Biochemist: The target is an SMP domain-containing protein from Sordariomycetidae: MSTTEQQQLPSREELQQRAVEGHPITTDEVSKIAKTEAELTDGRGPIAGGVAATAQSLKAKQEHFIEVASEVSHKPVNEVTREDAAAVESAEARLLGHRPPKGSTAATIQSIADKNERLMSETKEES

The starting binder is a nanobody, numbered sequentially along its chain: QVQLQESGGGLVQAGGSLRLSCAASGNIFSIFPMGWYRQAPGKEREFVAAILGENLIDYADSVKGRFTISRDNAKNTVYLQMNSLKPEDTAVYYCASFLPYYWGQGTQVTVSS

A model of the two together, with the target as the first chain:
Amino acid sequence: MSTTEQQQLPSREELQQRAVEGHPITTDEVSKIAKTEAELTDGRGPIAGGVAATAQSLKAKQEHFIEVASEVSHKPVNEVTREDAAAVESAEARLLGHRPPKGSTAATIQSIADKNERLMSETKEES
Amino acid sequence: QVQLQESGGGLVQAGGSLRLSCAASGNIFSIFPMGWYRQAPGKEREFVAAILGENLIDYADSVKGRFTISRDNAKNTVYLQMNSLKPEDTAVYYCASFLPYYWGQGTQVTVSS
Repeated sequence: MSTTEQQQLPSREELQQRAVEGHPITTDEVSKIAKTEAELTDGRGPIAGGVAATAQSLKAKQEHFIEVASEVSHKPVNEVTREDAAAVESAEARLLGHRPPKGSTAATIQSIADKNERLMSETKEES
Repeated sequence: QVQLQESGGGLVQAGGSLRLSCAASGNIFSIFPMGWYRQAPGKEREFVAAILGENLIDYADSVKGRFTISRDNAKNTVYLQMNSLKPEDTAVYYCASFLPYYWGQGTQVTVSS
């Protein structure tokens, strides 16, 4: 239909912003992007470094972050470790493209882990 | 884009209670932290409480035992129940979600002696 609303791909920046704002990039959205990109390239399919590849990469980073964070979120709070915080930090940094700041998921888990470590140190001194 | 709206602030006597609410727009994953920060006049903004999912909750030492953070997953809303309020709790309280990128406009809490 209308050529005034040309089929357009989201920008890589728009996709990144959505991903870091916690809006899921879905399989259906990736498929629609790939189809649109293929139509714009005369049916050659997705291209390396293209918008579809970016969307797939961000989707994978979101899913990995959610998986790692979800595993930690189900632990009893007193069992959260610095290793848990490091794993979440790695996944979150890959999604963000930079080190997670204060207030982030990783920072929250790190704070809890540090408190647990202080309690563990007190227990070790008794034994 | 996520938008955060705080409510529930006001003037209260020392020893009193208030409940703050923060409603987030849009669909967001419950595993992303939501939390509360506060800023008193002339001071830096400081951490108050955060909740990640349903079970991982962290509090600043200054509010532990007096404040309770909770989350309503269905409404995408986070609450801060503030009990045993002290004049030192007087501040603008900000809701935050997903890194410090998203801050609410703030709601004033004033605790009179």

Structural biologist: Every structure and outcome here is a computed prediction, untested by experiment.

Biochemist: Tell me whether the binder's Pro100→Arg mutant, in CDR3, gains or loses affinity for the target.

Structural biologist: It is predicted to lose a great deal. Pro100 has no steady contact with the target, yet with arginine the binder cannot be placed reliably. Proline's rigid ring may hold the loop in shape. The starting design remains our template.

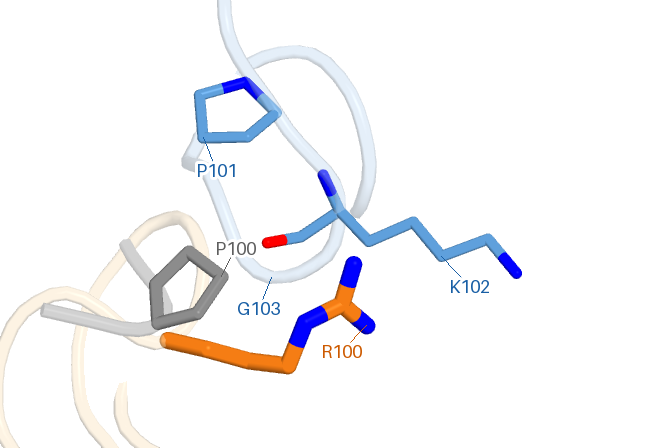
Pro100→Arg laid onto the earlier pose near target Pro101, Lys102 and Gly103, with the old side chain gray, the new one orange and the target's residues blue. Each close-up shows one of several predicted models, with close polar atoms joined by dashes; a bond that most other predictions lack is treated as absent in the text.

Biochemist: If Asn55→Arg goes into CDR2, is the complex more or less stable?

Structural biologist: More stable, as modelled. Asparagine only grazes target Ser73 and Val77, whereas the longer arginine hydrogen-bonds to the backbone of target His74. Binder Phe32 and Pro33 also pick up contacts with target Glu21 and Thr108, so the benefit may be spread out. This mutant becomes the template.

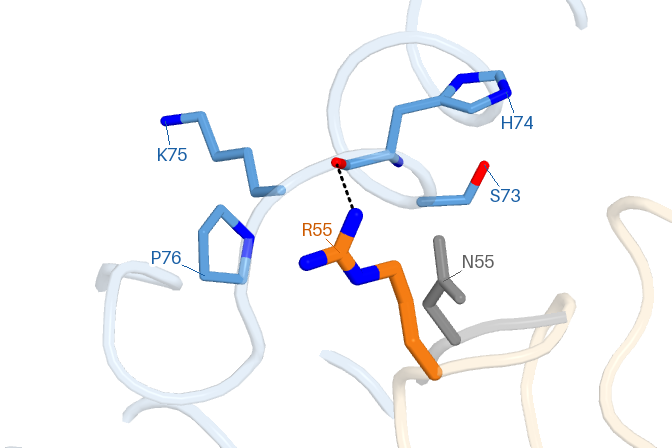
Asn55→Arg beside target Ser73, His74, Lys75 and Pro76.

Biochemist: Would Asp58→Tyr, also in CDR2, be a gain or a loss for binding?

Structural biologist: A large predicted loss. Asp58 hydrogen-bonds to target Ser111, rests against Ile112 and forms a salt bridge with Lys115. Tyrosine is bulky and uncharged, and no dependable complex emerges with it. Aspartate stays.

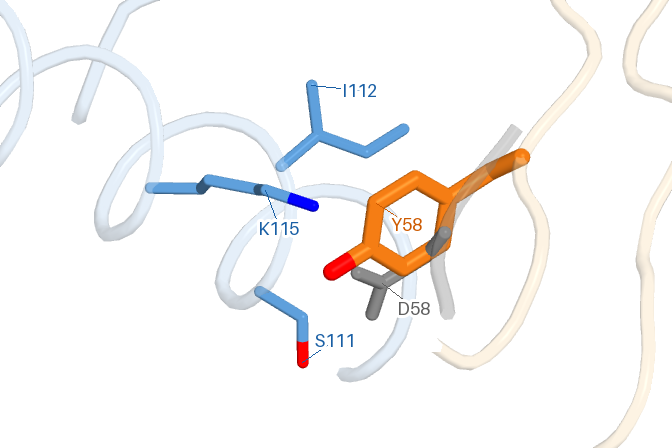
Asp58→Tyr with target Ser111, Ile112 and Lys115.

Biochemist: Does Ile31→Tyr in CDR1 undermine what the template already does well?

Structural biologist: Yes, severely, in the prediction. Ile31 nestles against target Phe65, Ile66, Ala69 and Ser70, and its backbone hydrogen-bonds to Thr105. Tyrosine keeps only Ile66 and Ser70, and binder Pro33 loses target Thr108. The broad, stiff ring probably fits this helical surface poorly, so we leave it out.

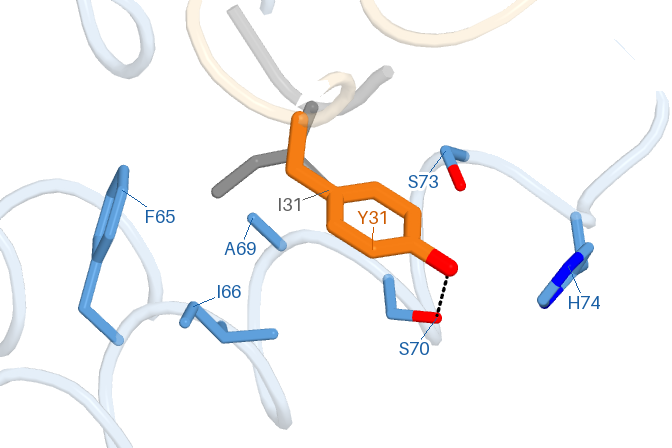
Ile31→Tyr near target Phe65, Ile66, Ala69 and Ser70.

Biochemist: Is the interaction likely to be reinforced by Asp58→Gln?

Structural biologist: No, it is expected to be badly undermined. The binder again has no trustworthy placement. Glutamine can form hydrogen bonds, but it is longer and cannot make the salt bridge to target Lys115, so polarity alone seems insufficient. We keep Asp58.

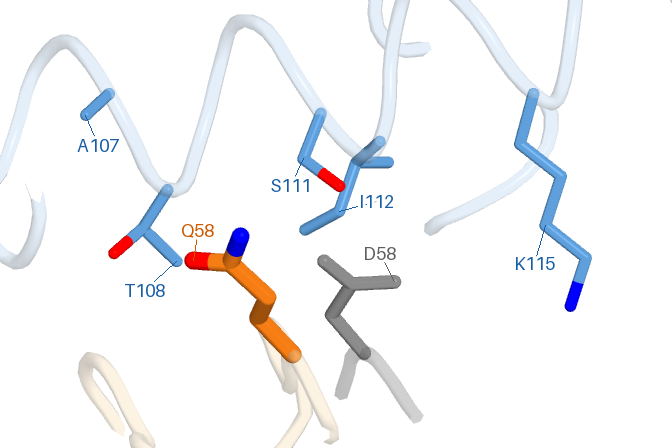
Asp58→Gln near target Thr108, Ser111, Ile112 and Lys115.

Biochemist: Does the Phe32→Tyr mutant, in CDR1, gain or lose affinity?

Structural biologist: It gains predicted affinity. Phenylalanine lies against target Glu21, Gly22 and Phe65. Tyrosine keeps Phe65, trades the others for Val20 and hydrogen-bonds to the Val20 backbone. Its hydroxyl plausibly anchors the ring. The gain comes even though binder Arg55 loses its bond to target His74 and Pro33 its contact with target Thr108. This is the new template.

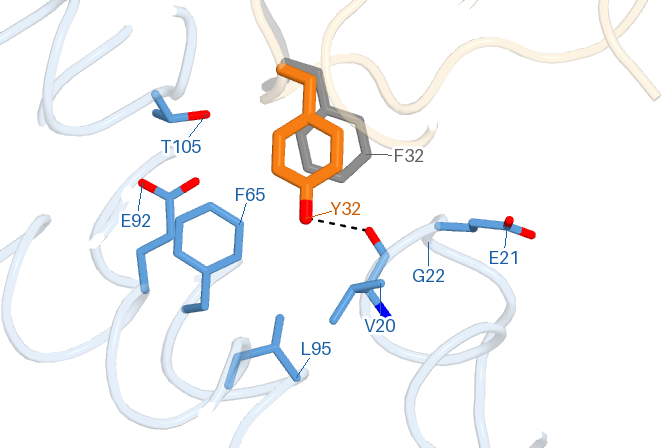
Phe32→Tyr among target Val20, Glu21, Gly22 and Phe65.

Biochemist: With Leu52→Val in CDR2, would the complex be more or less stable?

Structural biologist: About equally stable, as computed. Leucine touches target Thr105 and Ile109, while the shorter valine meets Thr108 instead. Binder Leu56 takes over Ile109, and binder Arg55 and Tyr102 hydrogen-bond to target His74 and Glu21, but binder Phe98 leaves the target's Pro101–Ser104 loop. These changes may cancel out. The template keeps leucine.

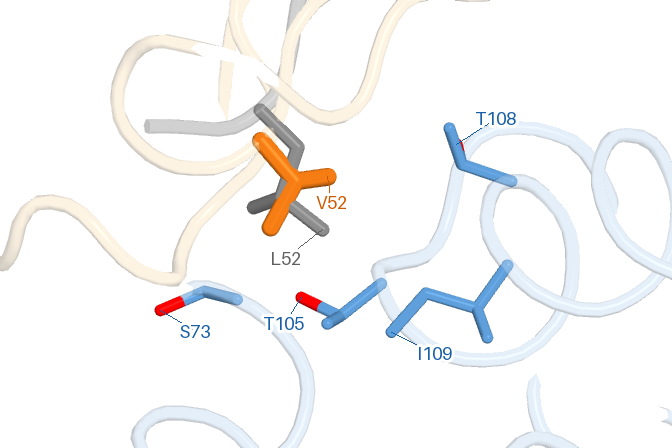
Leu52→Val near target Thr105, Thr108 and Ile109.

Biochemist: Is Pro33→Ala in CDR1 a gain or a loss?

Structural biologist: A heavy loss is predicted. Proline sits against target Ser104 and Thr105, where a loop runs into a helix. Alanine retains only Thr105, and a new contact between binder Leu56 and target Ile112 does not compensate. Proline probably supplies both a snug fit and a stiff backbone, and it stays.

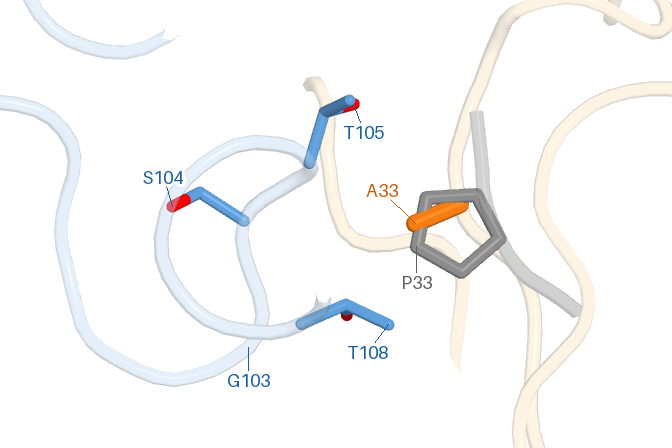
Pro33→Ala beside target Gly103, Ser104, Thr105 and Thr108.

Biochemist: Does Phe29→Ser, in the same loop, undermine the template?

Structural biologist: No, it keeps pace in the model. Phenylalanine leans on target Gly22, whereas serine has no lasting contact. Binder Tyr102 gains a hydrogen bond to target Glu21, and binder Phe98 loses target Pro101. The ring appears dispensable, but with no gain the template is unchanged.

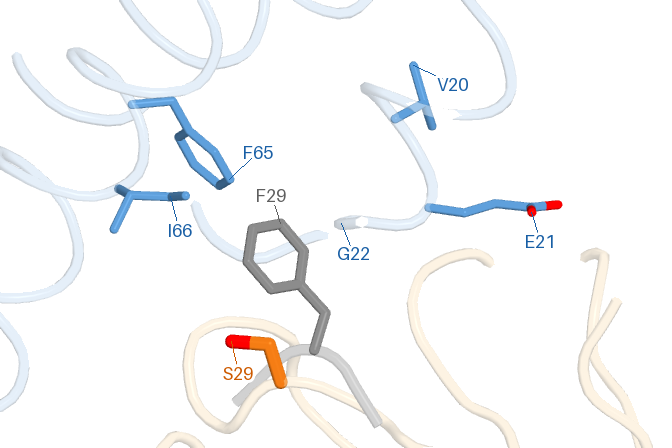
Phe29→Ser near target Glu21, Gly22, Phe65 and Ile66.

Biochemist: Are Leu52→Pro in CDR2 and Leu99→Asp in CDR3 together likely to reinforce the interaction?

Structural biologist: No, they are predicted to weaken it greatly. Leu52 contacts target Thr105 and Ile109, while Leu99 just brushes Val20, Glu21 and Leu96. The double mutant has no reliable bound arrangement. Proline could distort CDR2, or aspartate could be repelled by target Glu21, but their effects cannot be separated. Neither is kept.

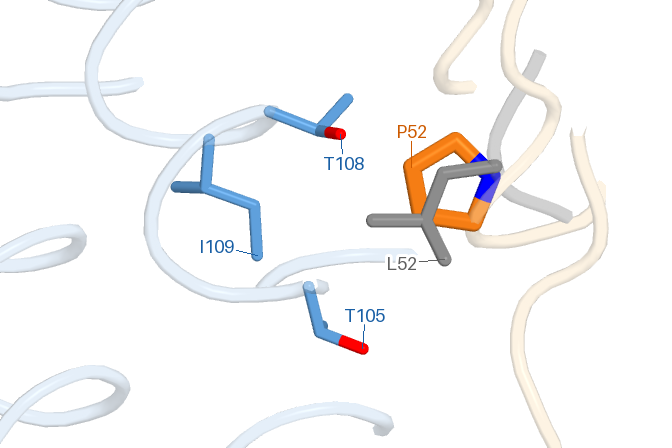
Leu52→Pro near target Thr105, Thr108 and Ile109.

Biochemist: Tell me whether Arg55→Pro with Leu99→Tyr gains or loses affinity.

Structural biologist: The pair loses much of the predicted affinity. In the template, Arg55 skims the target from Ser73 to Val77, and Leu99 is similarly peripheral, yet the mutant cannot be positioned with confidence. Those light contacts do not explain it. A constrained CDR2 backbone or crowding by tyrosine could be responsible, and both substitutions are dropped.

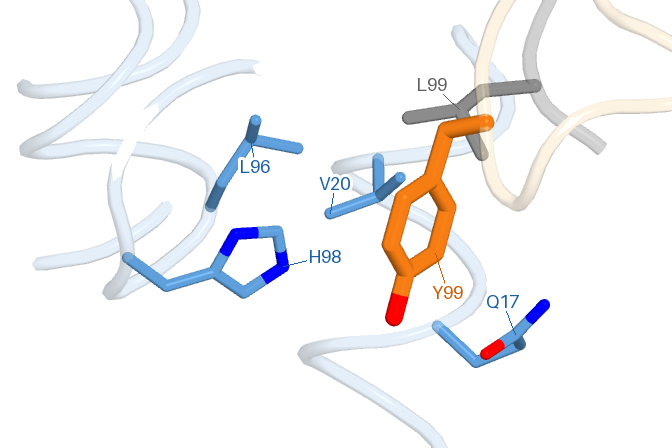
Leu99→Tyr near target Gln17, Val20 and Leu96.

Biochemist: If Phe98→Leu and Tyr101→Arg both go into CDR3, is the complex more or less stable?

Structural biologist: Less stable, by the prediction. Phe98 covers target Pro101, Gly103 and Ser104, while leucine meets Glu21 instead. Binder Tyr101 grazes that same target loop, but arginine only brushes Gln17. Contacts shuffle nearby: binder Leu99 and Pro100 reach target Pro101 and Lys102, and binder Tyr102 bonds to Glu21 as Pro100 leaves it. Aromatic rings may suit the target loop better, though neither substitution is isolated. The template stands.

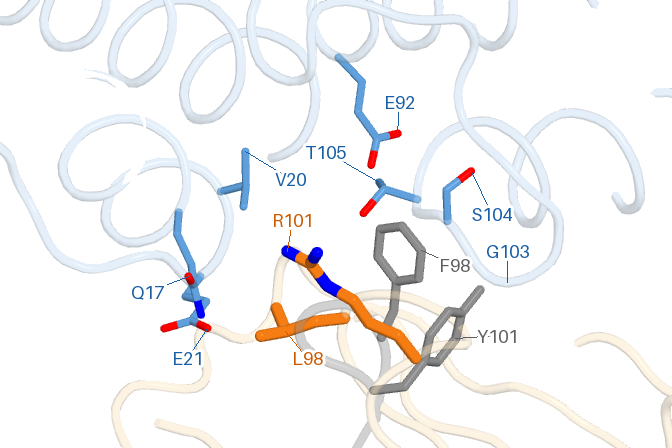
Phe98→Leu and Tyr101→Arg with target Gln17, Glu21, Gly103 and Ser104.

Biochemist: Would Asp58→Trp be a gain or a loss for binding?

Structural biologist: A large loss, as modelled. Tryptophan still touches target Ile112 but gives up the bonds to Ser111 and Lys115. The binder shifts, breaking the backbone hydrogen bond from its Tyr59 to target Lys115, and its Pro33 and Leu52 lose target Ser104 and Thr105. Hydrophobic bulk seems no substitute for the charge pair, so it is not adopted.

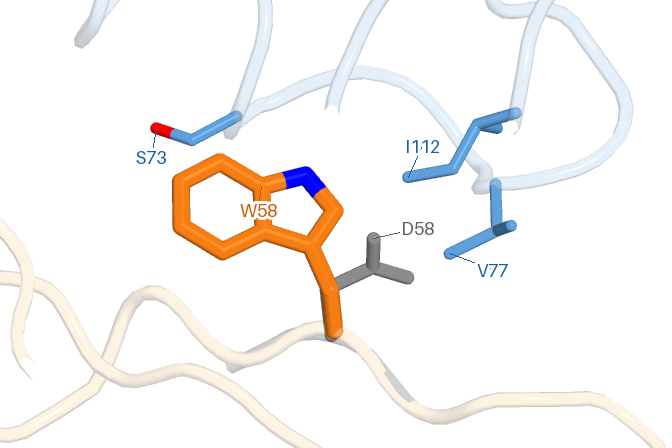
Asp58→Trp near target Ser73, Val77 and Ile112, with the old binder laid onto the new pose.

Biochemist: Does Asp58→Ala undermine what the template does well?

Structural biologist: Yes, the predicted damage is severe. Alanine hardly reaches target Thr108 and Ser111, and the salt bridge is gone. The binder shifts again and its Tyr59 loses target Lys115, with scattered new contacts failing to compensate. Since a small residue fares badly too, the likely common cause is the missing carboxylate. Asp58 remains.

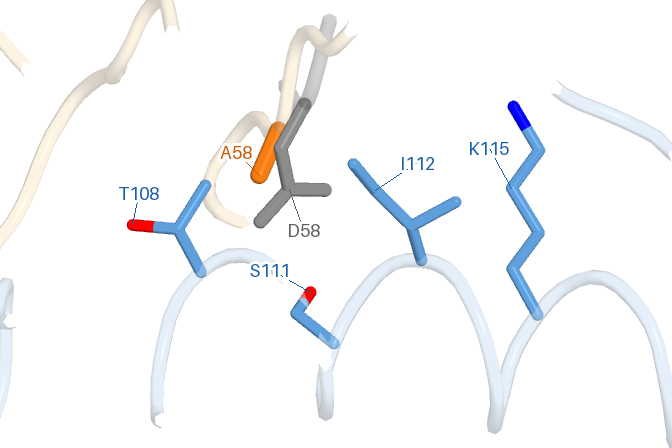
Asp58→Ala with target Thr108, Ser111, Ile112 and Lys115.

Biochemist: Is Phe29→Ile likely to reinforce the interaction?

Structural biologist: No, it is expected to undermine it sharply. Isoleucine touches target Ile66 in place of Gly22, and binder Phe98 loses target Pro101. Serine also gives up those Gly22 and Pro101 contacts without penalty, so they do not explain this result. Perhaps isoleucine's branching near the backbone disturbs CDR1. We keep phenylalanine.

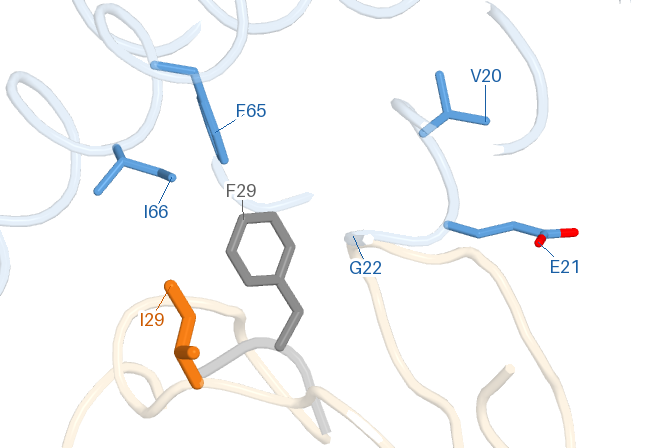
Phe29→Ile near target Glu21, Gly22, Phe65 and Ile66.

Biochemist: Does the Leu99→Asn mutant gain or lose affinity?

Structural biologist: Neither; predicted affinity is essentially unchanged. Like leucine, asparagine only skirts target Val20 and Glu21, though it no longer brushes Leu96. Binder Arg55 regains its hydrogen bond to target His74 with no overall benefit. Position 99 apparently need not be hydrophobic. The template stays as it is.

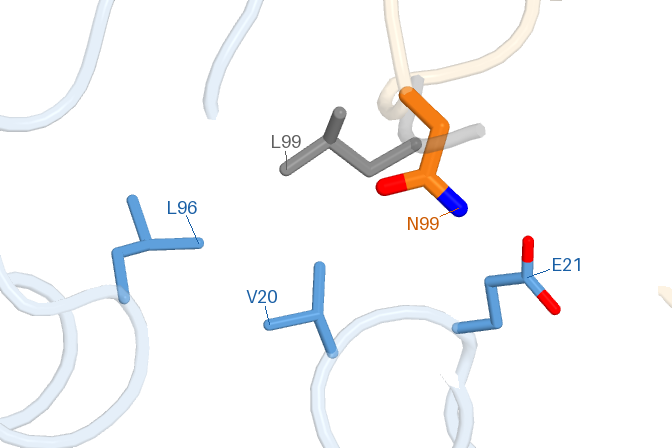
Leu99→Asn near target Val20, Glu21 and Leu96.

Biochemist: With Ile31→Met in CDR1 and Ile57→Thr in CDR2, would the complex be more or less stable?

Structural biologist: More stable, the prediction says. Methionine preserves isoleucine's contacts with target Phe65, Ile66 and Ala69 and the backbone bond to Thr105, and adds Ser70. Binder Phe29 also reaches target Phe65. Position 57 only grazes target Val77 and Ile112 either way. Flexible methionine may follow the helix better than tyrosine does, but threonine could contribute too. The pair enters the template.

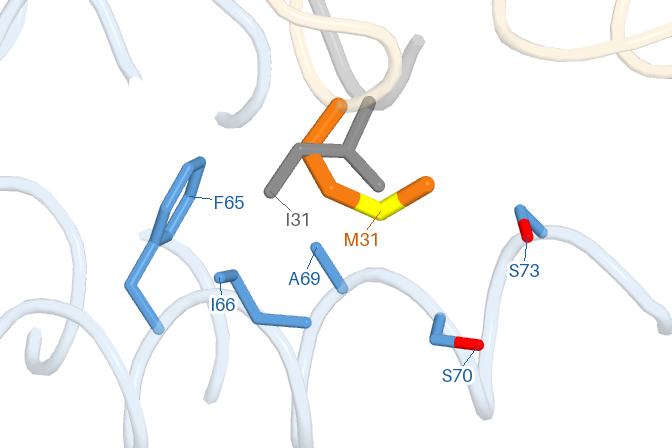
Ile31→Met against target Phe65, Ile66, Ala69 and Ser70.

Biochemist: Would Leu99→Gly be a gain or a loss?

Structural biologist: Neither one, as computed. Leucine now rests on target Val20, while glycine scarcely touches Glu21. As with asparagine, the result suggests that this leucine contributes little. It stays, since nothing is gained.

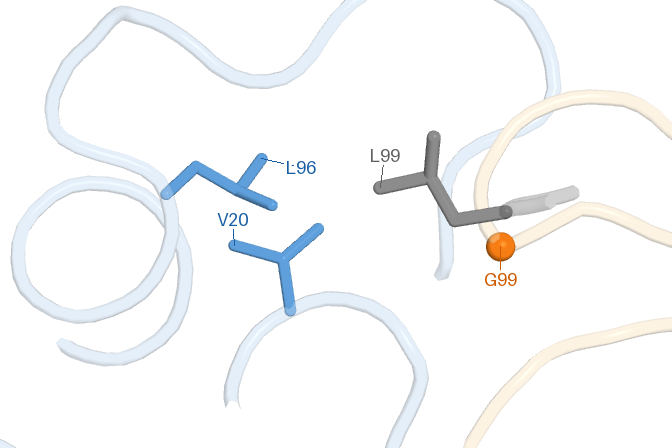
Leu99→Gly near target Val20 and Leu96.

Biochemist: Which design comes out best overall?

Structural biologist: The template carrying Ile31→Met, Phe32→Tyr, Asn55→Arg and Ile57→Thr. Its interface is modelled with confidence, and it is predicted to bind far better than the starting design.

Its sequence is: QVQLQESGGGLVQAGGSLRLSCAASGNIFSMYPMGWYRQAPGKEREFVAAILGERLTDYADSVKGRFTISRDNAKNTVYLQMNSLKPEDTAVYYCASFLPYYWGQGTQVTVSS

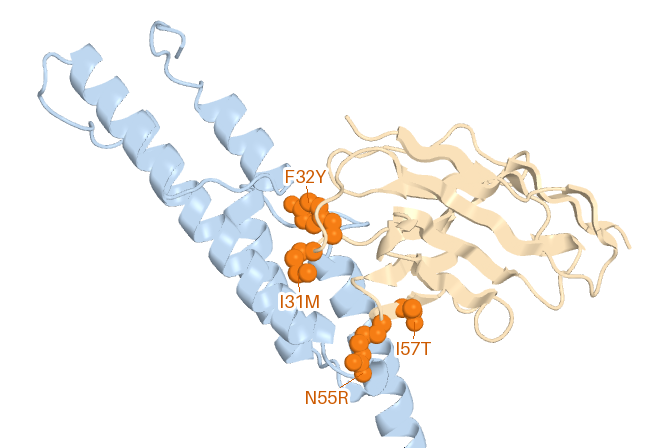
The whole final complex, with the target pale blue, the binder pale orange and the side chains that differ from the start as orange spheres.

Biochemist: What does this target want from a binder?

Structural biologist: In CDR2, the predictions favor Asp58 facing target Ser111 and Lys115, supported by the backbone of binder Tyr59. They also favor arginine at 55 beside target His74, although its hydrogen bond comes and goes. Leucine or valine serves at 52, and binder Leu56, never varied, covers target Val72, Ser73, Val77 and Val80.

In CDR1, they favor an aliphatic side chain at 31 against the target's Phe65–Ser70 stretch, with methionine doing best when paired with Thr57. Tyrosine at 32 reaches the target's Val20 backbone, and proline at 33 fits against target Ser104 and Thr105. In CDR3, they favor keeping Pro100 and, less certainly, the aromatic pair Phe98 and Tyr101. Position 99 tolerates asparagine or glycine, and 29 tolerates serine.

The predictions argue against losing the charge at 58, and against tyrosine at 31, isoleucine at 29, alanine at 33 and arginine at 100. Prolines at 52 and 55 are suspect, as are aspartate and tyrosine at 99, though each appears only in a double mutant.